# Side-chain replacements in a minibinder for a bacterial transcriptional regulator

The target was a metal-sensitive transcriptional regulator from bacteria.

Target sequence: MTTKKALNTAVYTASLADDEQMVALIKRVKRASGQLNAVVRMLEEGRPCPDVVTQMSAVSKAVHTAAFTLIASKLQECLSDPNEHHAEATQQLQKLFLQLA

Starting binder sequence: MEEYKKMLKEAKTIEELKEVSEEVFRKIYKILDEGEMDLEEVAELFDILVQIGEAMEKLREEQQ

Structure prediction before any mutation:
């Protein structure tokens, strides 16, 4: 790594400055992954459609919440960085939210 | 929501803008933790954050 002052890349990386926040976020995504595997089993077992759809809805919500939490965390990181191009970075992160919503 | 827009309008320094953003983030995280997620409200709060970022950049340019 020879680049000390790369272009402001907060928007382009998934990593968070706080490792504890990243561990918690990954744990939420892993939980959602487990819930999705449960949906697969429900389909294989021939469970009633309402049961499957309810569980699918829970998975979708869990994934969206994780994604929005990541975007919010990056926005917070951007606004706390005095060297960031705040207007451009916040507009790009807002775009990501709108794509998922 | 109108309270955040008023706080933003009254903020005159980078520090005051950071304080407004902290209030907005607290609200966003609260909404994300609730069972019924109001995406329209989150979108409006993100728009306020964009305006905060624009205000911060404008203030930095004025100090040049």
């Amino acid at each position: 790594m020879t680049t000390k002052k790369a272009l402001n890349t907060a928007v382009y990386t998934a990593s968070l400055a706080d490792d504890e926040q990243m561990v918690a976020l990954i744990k939420r995504v892993k939980r959602a992954s487990g819930q999705l595997n449960a949906v697969v089993r429900m389909l294989e077992e021939g469970r009633p459609c309402p049961d499957v759809v309810t569980q699918m809805s829970a998975v979708s919500k869990a994934v969206h919440t994780a994604a929005f939490t990541l975007i919010a965390s990056k926005l917070q990181e951007c606004l706390s960085d005095p060297n960031e191009h705040h207007a451009e970075a916040t507009q790009q992160l807002q775009k990501l939210f709108l794509q998922l919503a | 929501m109108e309270e955040y827009k008023k706080m933003l309008k009254e903020a005159k320094t980078i520090e005051e803008l950071k304080e407004v953003s902290e209030e907005v983030f607290r609200k966003i995280y609260k909404i994300l933790d609730e069972g019924e997620m109001d995406l329209e409200e989150v979108a409006e709060l993100f728009d306020i954050l964009v305006q905060i970022g624009e205000a911060m950049e404008k203030l930095r340019e004025e100090q040049q």

All structures and binding outcomes described here came from computation, and none was measured.

## Trial 1: V50Q

With V50Q, in the binder's third helix, predicted affinity fell relative to the starting design, which remained the baseline. V50 had rested against the target's T90, Q91 and Q94, whereas glutamine only grazed them. The hydrogen bond from binder E54 to target Q91 also disappeared. Although these target residues are polar, a compact hydrophobic group seemed to fit against them better than a flexible amide.

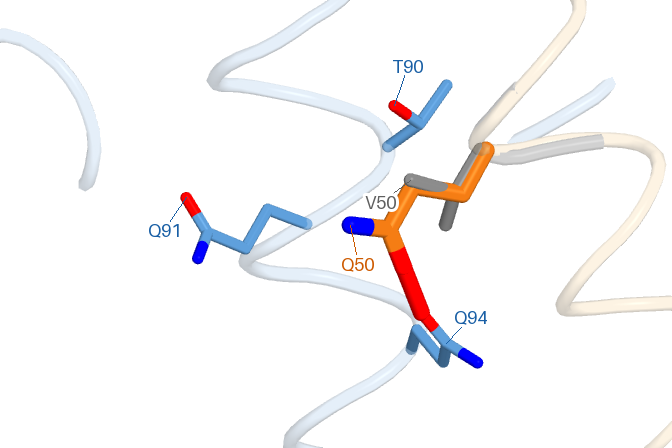
V50Q beside target T90, Q91 and Q94, with the old side chain in gray, the new one in orange and target residues in blue. Each close-up shows one of several predicted models, with close polar atoms joined by dashes; the text goes by what most predictions agree on, which may be fewer bonds.

## Trial 2: E57I

E57I decreased predicted affinity sharply and was discarded. Farther along the third helix, E57 had lain against target A87 and hydrogen-bonded to its backbone. The isoleucine variant could not be placed reliably on the target. Isoleucine has no side-chain group capable of that bond, which may explain the loss.

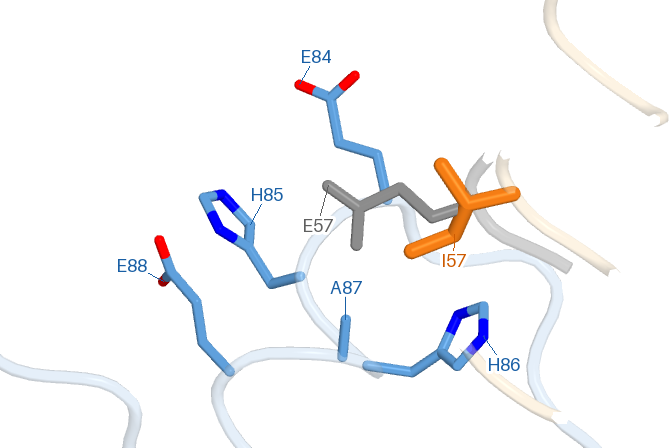
E57I and the target stretch from E84 to E88.

## Trial 3: F46E

The F46E variant was far inferior by the score. F46, in the third helix, had sat in a hydrophobic patch formed by target I71, A72, L75 and F97. With glutamate there, no dependable binding arrangement emerged. Burying a carboxylate among nonpolar side chains is costly, and this replacement probably paid that cost while giving up the ring's packing.

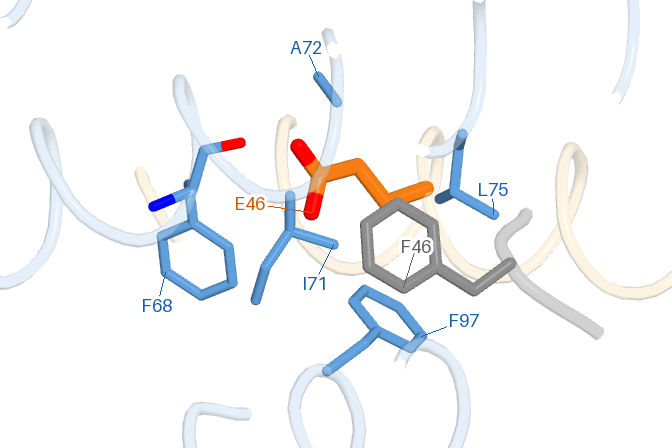
F46E with target F68, I71, A72, L75 and F97.

## Trial 4: Y29H

Predicted affinity fell when Y29, in the binder's second helix, became histidine. Tyrosine had leaned on target A72 and Q76 and formed a hydrogen bond with Q76. Histidine made only glancing contact with Q21, T69, A72, S73 and Q76. Its smaller ring apparently lacked the reach to reproduce either the close fit or the bond, and the baseline kept Y29.

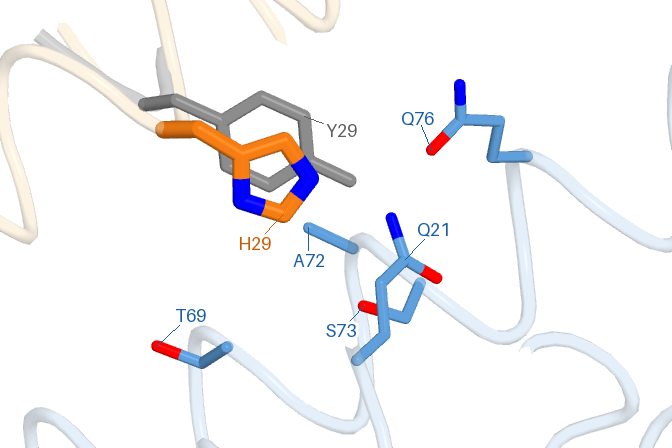
Y29H among target Q21, T69, A72, S73 and Q76.

## Trial 5: G53K

G53K brought a large decrease in predicted affinity. In the baseline, this glycine of the third helix lay just within reach of target L79, H86, A87 and T90. The lysine variant had no well-defined position on the target. Glycine's sparse contacts may have concealed a useful role: having no side chain could let the helix approach the target closely.

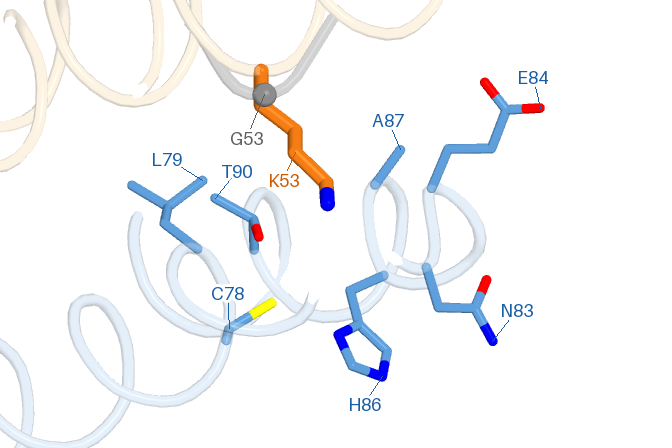
G53K with nearby target residues, including L79, H86, A87 and T90.

## Trial 6: E34V

E34V left predicted affinity about level and was not adopted. E34, in the loop between the binder's second and third helices, had only brushed target K61, and valine made no persistent contact with the target. Despite their opposite charges, E34 and K61 seemed to contribute little as a pair.

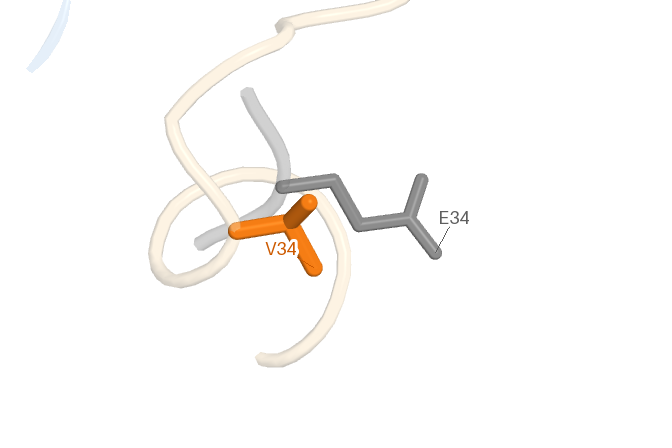
E34V, with no target residue near enough to be drawn.

## Trial 7: L39F

The L39F variant was comparable to the baseline by the score, so leucine stayed. Early in the third helix, L39 had rested on target F68. Phenylalanine kept that contact and extended to F97 and A101. This nonpolar surface accommodated the ring, but the wider contact brought no clear predicted benefit.

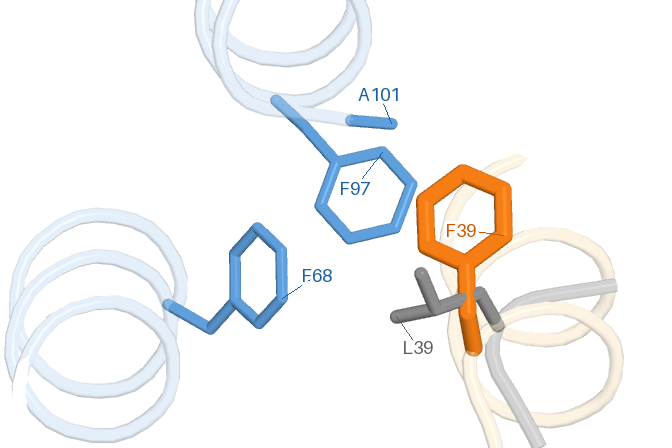
L39F against target F68, F97 and A101.

## Trial 8: Y29S

Replacing Y29 with serine decreased predicted affinity. Tyrosine's packing against target A72 and Q76, and its bond to Q76, gave way to an uncertain placement of the binder. Serine retained a hydroxyl but held it much closer to the backbone. Together with Y29H, this suggested that the position needed tyrosine's length and bulk as well as a polar group.

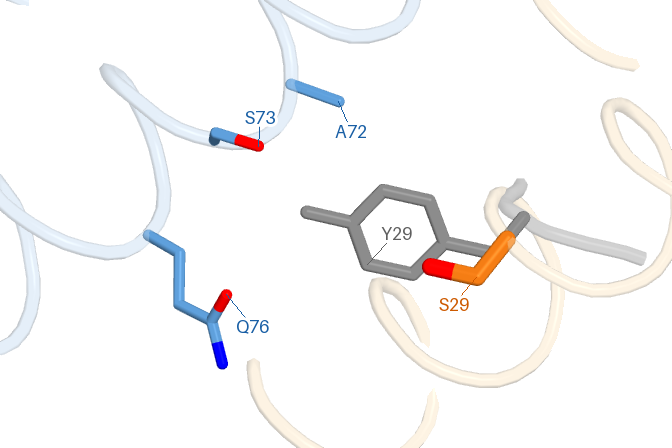
Y29S near target A72, S73 and Q76.

## Trial 9: S21T

Predicted affinity fell steeply with S21T. S21, in the second helix, had made only marginal contact with target L79, yet the threonine variant yielded no trustworthy model of the complex. The contacts did not explain so large an effect from an added methyl group. Crowding within the binder was one possibility.

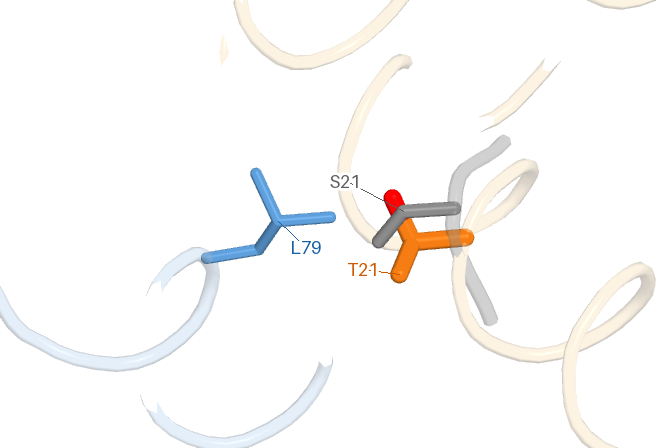
S21T beside target L79.

## Trial 10: M56N

M56N produced no appreciable change in predicted affinity. M56, late in the third helix, had lain against target H86. Asparagine preserved that contact and added a hydrogen bond to the histidine, while binder R60 also settled against H86. The new bond may only have offset the cost of removing water from the amide. Methionine was retained.

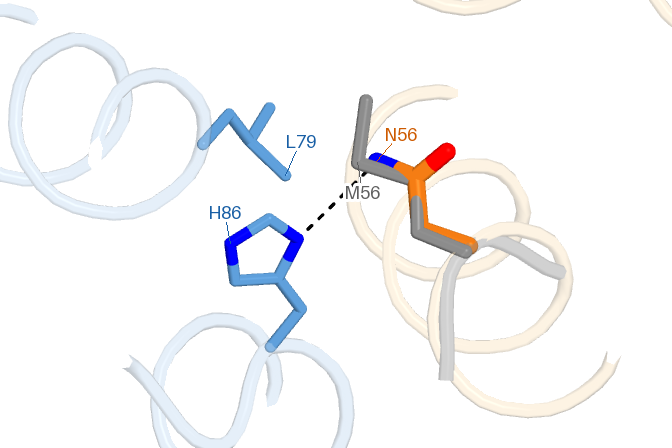
M56N with target L79 and H86.

## Trial 11: L39Y

With L39Y, predicted affinity held roughly steady. Tyrosine kept leucine's contact with target F68 and also reached A101. Elsewhere, binder L49 met target L75, and binder E57 hydrogen-bonded to the backbone of target H86. As with L39F, an aromatic ring was tolerated but the extra contacts gave no clear advantage, and the baseline was unchanged.

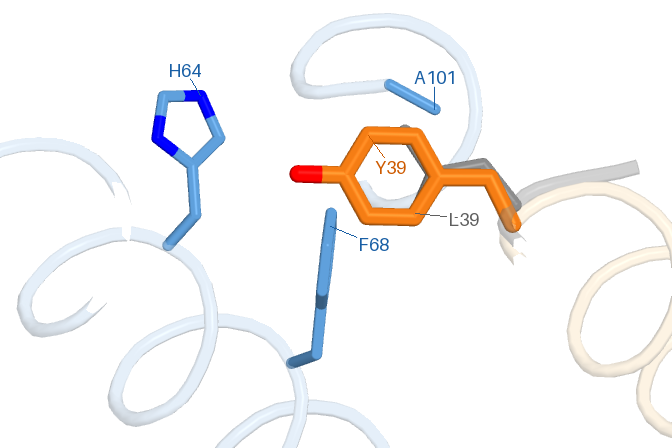
L39Y near target H64, F68 and A101.

## Trial 12: E57Y

E57Y was markedly inferior by the score. Glutamate had both touched target A87 and bonded to its backbone, but the tyrosine variant found no convincing docked position. Neither isoleucine nor a large ring bearing a hydroxyl had substituted for E57. The likely requirement was a carboxylate, well suited to accepting a hydrogen bond from a backbone NH.

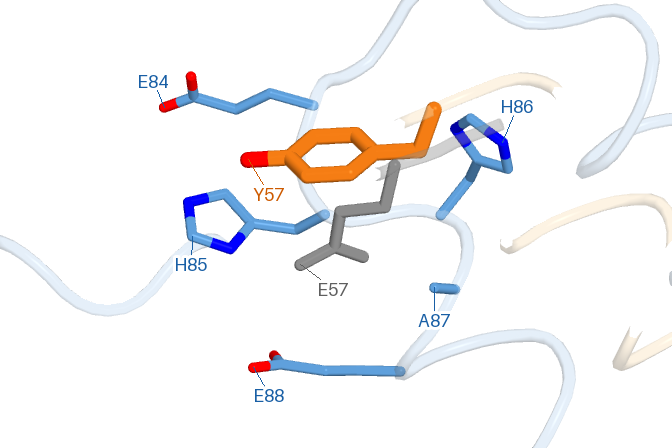
E57Y alongside target E84, H85, H86, A87 and E88.

## Trial 13: M37I

Predicted affinity rose with M37I, and this variant became the baseline. In the loop before the third helix, M37 had contacted target F68. Isoleucine lay against T65 instead, and binder L39 gained contact with target F97. The shorter, branched side chain may have steadied the loop and helped the start of the helix settle onto the target's aromatic surface.

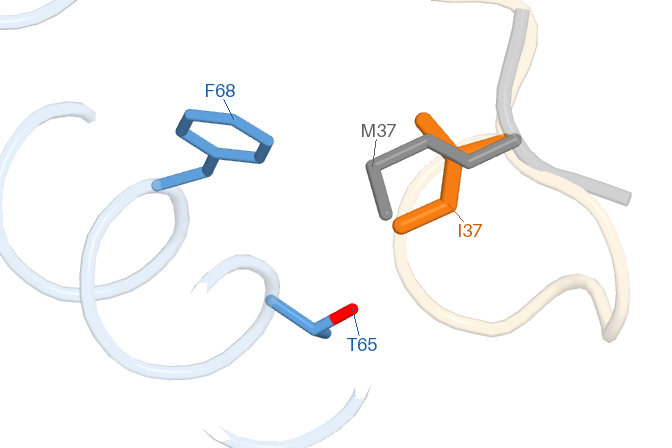
M37I with target T65 and F68.

## Trial 14: F46L

On the baseline carrying M37I, F46L decreased predicted affinity and was dropped. Phenylalanine had spanned target I71, A72, L75 and F97, while leucine reached only F97. Binder L39 and A43 also lost their contacts with F97. Hydrophobic character alone therefore seemed insufficient, and the full ring probably both filled the patch and kept its neighbors seated.

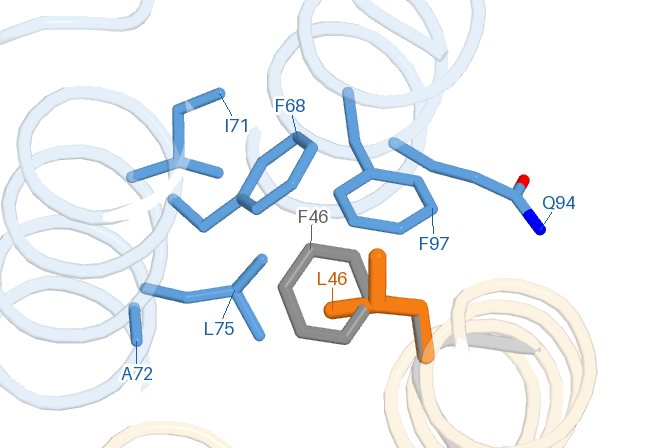
F46L with surrounding target residues, including I71, A72, L75 and F97.

## Trial 15: V50L

V50L caused a large fall in predicted affinity. Leucine retained valine's contacts with target T90 and Q91 but lost Q94, and the hydrogen bond between binder E54 and target Q91 broke, as it had with V50Q. Since both a polar and a nonpolar longer side chain disrupted that bond, valine's compact shape was probably what mattered.

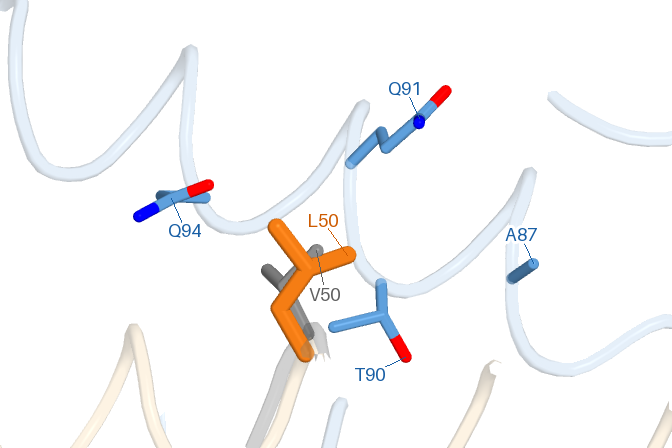
V50L facing target A87, T90, Q91 and Q94.

## Trial 16: M56F

By the score, M56F was far inferior to the baseline. Phenylalanine kept methionine's contact with target H86 and added L79. Binder Y29 gained a hydrogen bond to the backbone of target A72, while binder L39 lost touch with target F97. These changes did not readily account for the size of the drop. Given that asparagine had been tolerated earlier, the rigid ring may have been too bulky.

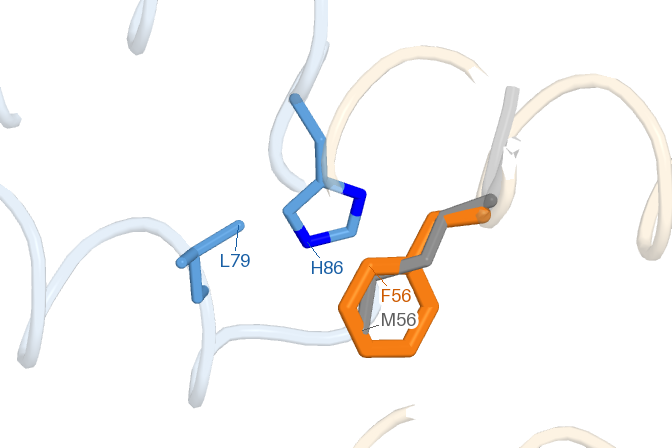
M56F next to target L79 and H86.

## Trial 17: G53T

Predicted affinity decreased with G53T, so glycine stayed. Threonine pressed against target T90, where glycine had only skimmed the surface, and binder D33 gained a salt bridge to target R28. However, binder D47 and E54 lost their hydrogen bonds to target Q94 and Q91, respectively, and binder M56 parted from target H86. Losses on both sides of position 53 suggested that a side chain there displaced the helix, consistent with G53K.

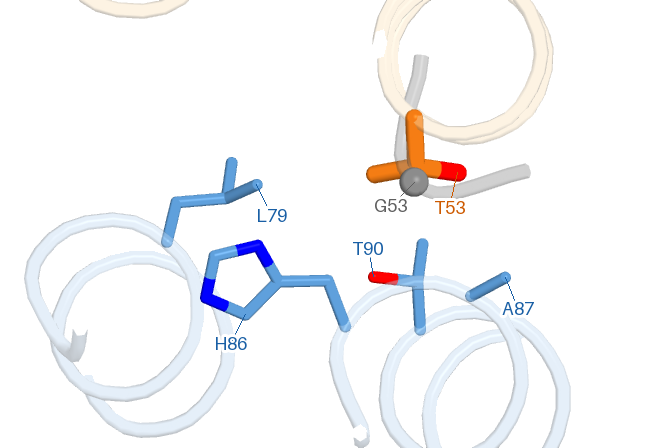
G53T among target L79, H86, A87 and T90.

## Trial 18: R60Y

R60Y increased predicted affinity and joined M37I in the baseline. Near the end of the third helix, R60 had hydrogen-bonded to target H86 and the backbone of E84. Tyrosine exchanged those bonds for packing against P82 and H86, and binder I52 and M56 both came into contact with target L79. Aromatic rings pair well with proline and histidine, and that fit may have been worth more than hydrogen bonds competing with water.

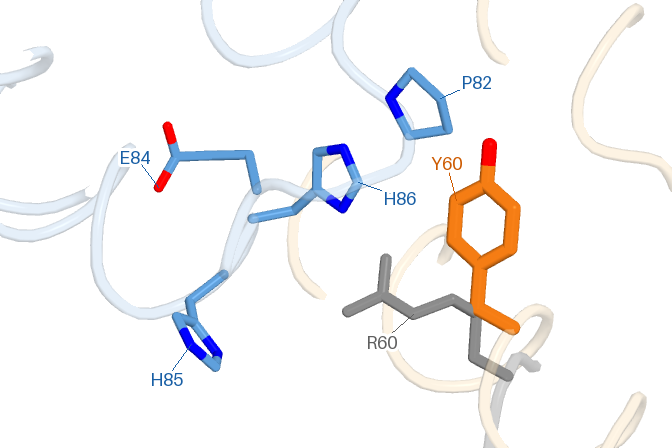
R60Y with target P82, E84, H85 and H86.

## Trial 19: V42L

With V42L, predicted affinity rose, and the replacement was kept. V42, in the third helix, had touched target F97, whereas leucine reached both F68 and F97. Binder L49 gained packing against target L75 and binder E57 against target A87, although the backbone of binder G35 lost its hydrogen bond to target K61. The longer side chain probably filled nonpolar space that valine had left open.

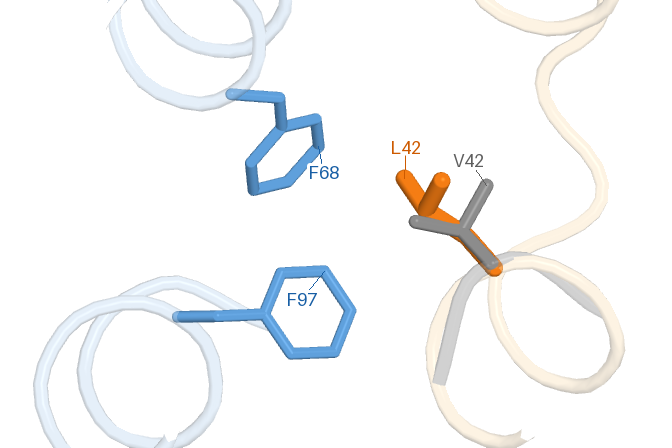
V42L against target F68 and F97.

## The resulting design

The best design carried M37I, R60Y and V42L. It was far superior to the starting design by the score, and its interface was predicted with confidence.

Final binder sequence: MEEYKKMLKEAKTIEELKEVSEEVFRKIYKILDEGEIDLEELAELFDILVQIGEAMEKLYEEQQ

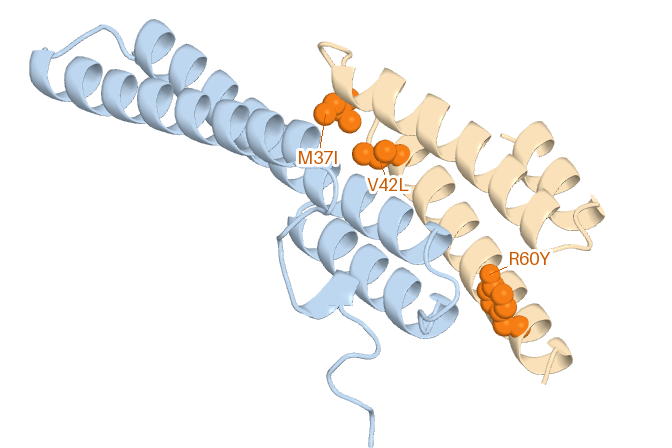
The final complex, with the target in pale blue, the binder in pale orange and the side chains that differ from the start as orange spheres.

## What the predictions favored for this target

The predictions favored a hydrophobic core over target F68, A72, L75, L79 and F97. Binder F46 needed its large ring, and leucine was preferred to valine at position 42. Position 39 accepted leucine or an aromatic residue, while isoleucine at 37 suited target T65. Binder F25, L32, A43, L49 and I52 completed this surface, although they were never varied.

Around the core, the favored binder residues were Y29, bonded to target Q76; E57, bonded to the backbone of target A87; and Y60, lying against target P82 and H86. In the final model, binder D47 and E54 also hydrogen-bonded to target Q94 and Q91, and binder E36 formed a salt bridge with target K61. These three positions were not tested directly.

Other binder positions favored small residues: serine at 21, valine at 50 and glycine at 53. The predictions argued against enlarging these, putting phenylalanine at 56, shortening Y29, removing the E57 carboxylate, or placing a charge or a smaller side chain at 46. Added contacts alone did not ensure higher predicted affinity, and the favored side chains appeared to be those that fitted the available space while keeping the third helix seated along the target.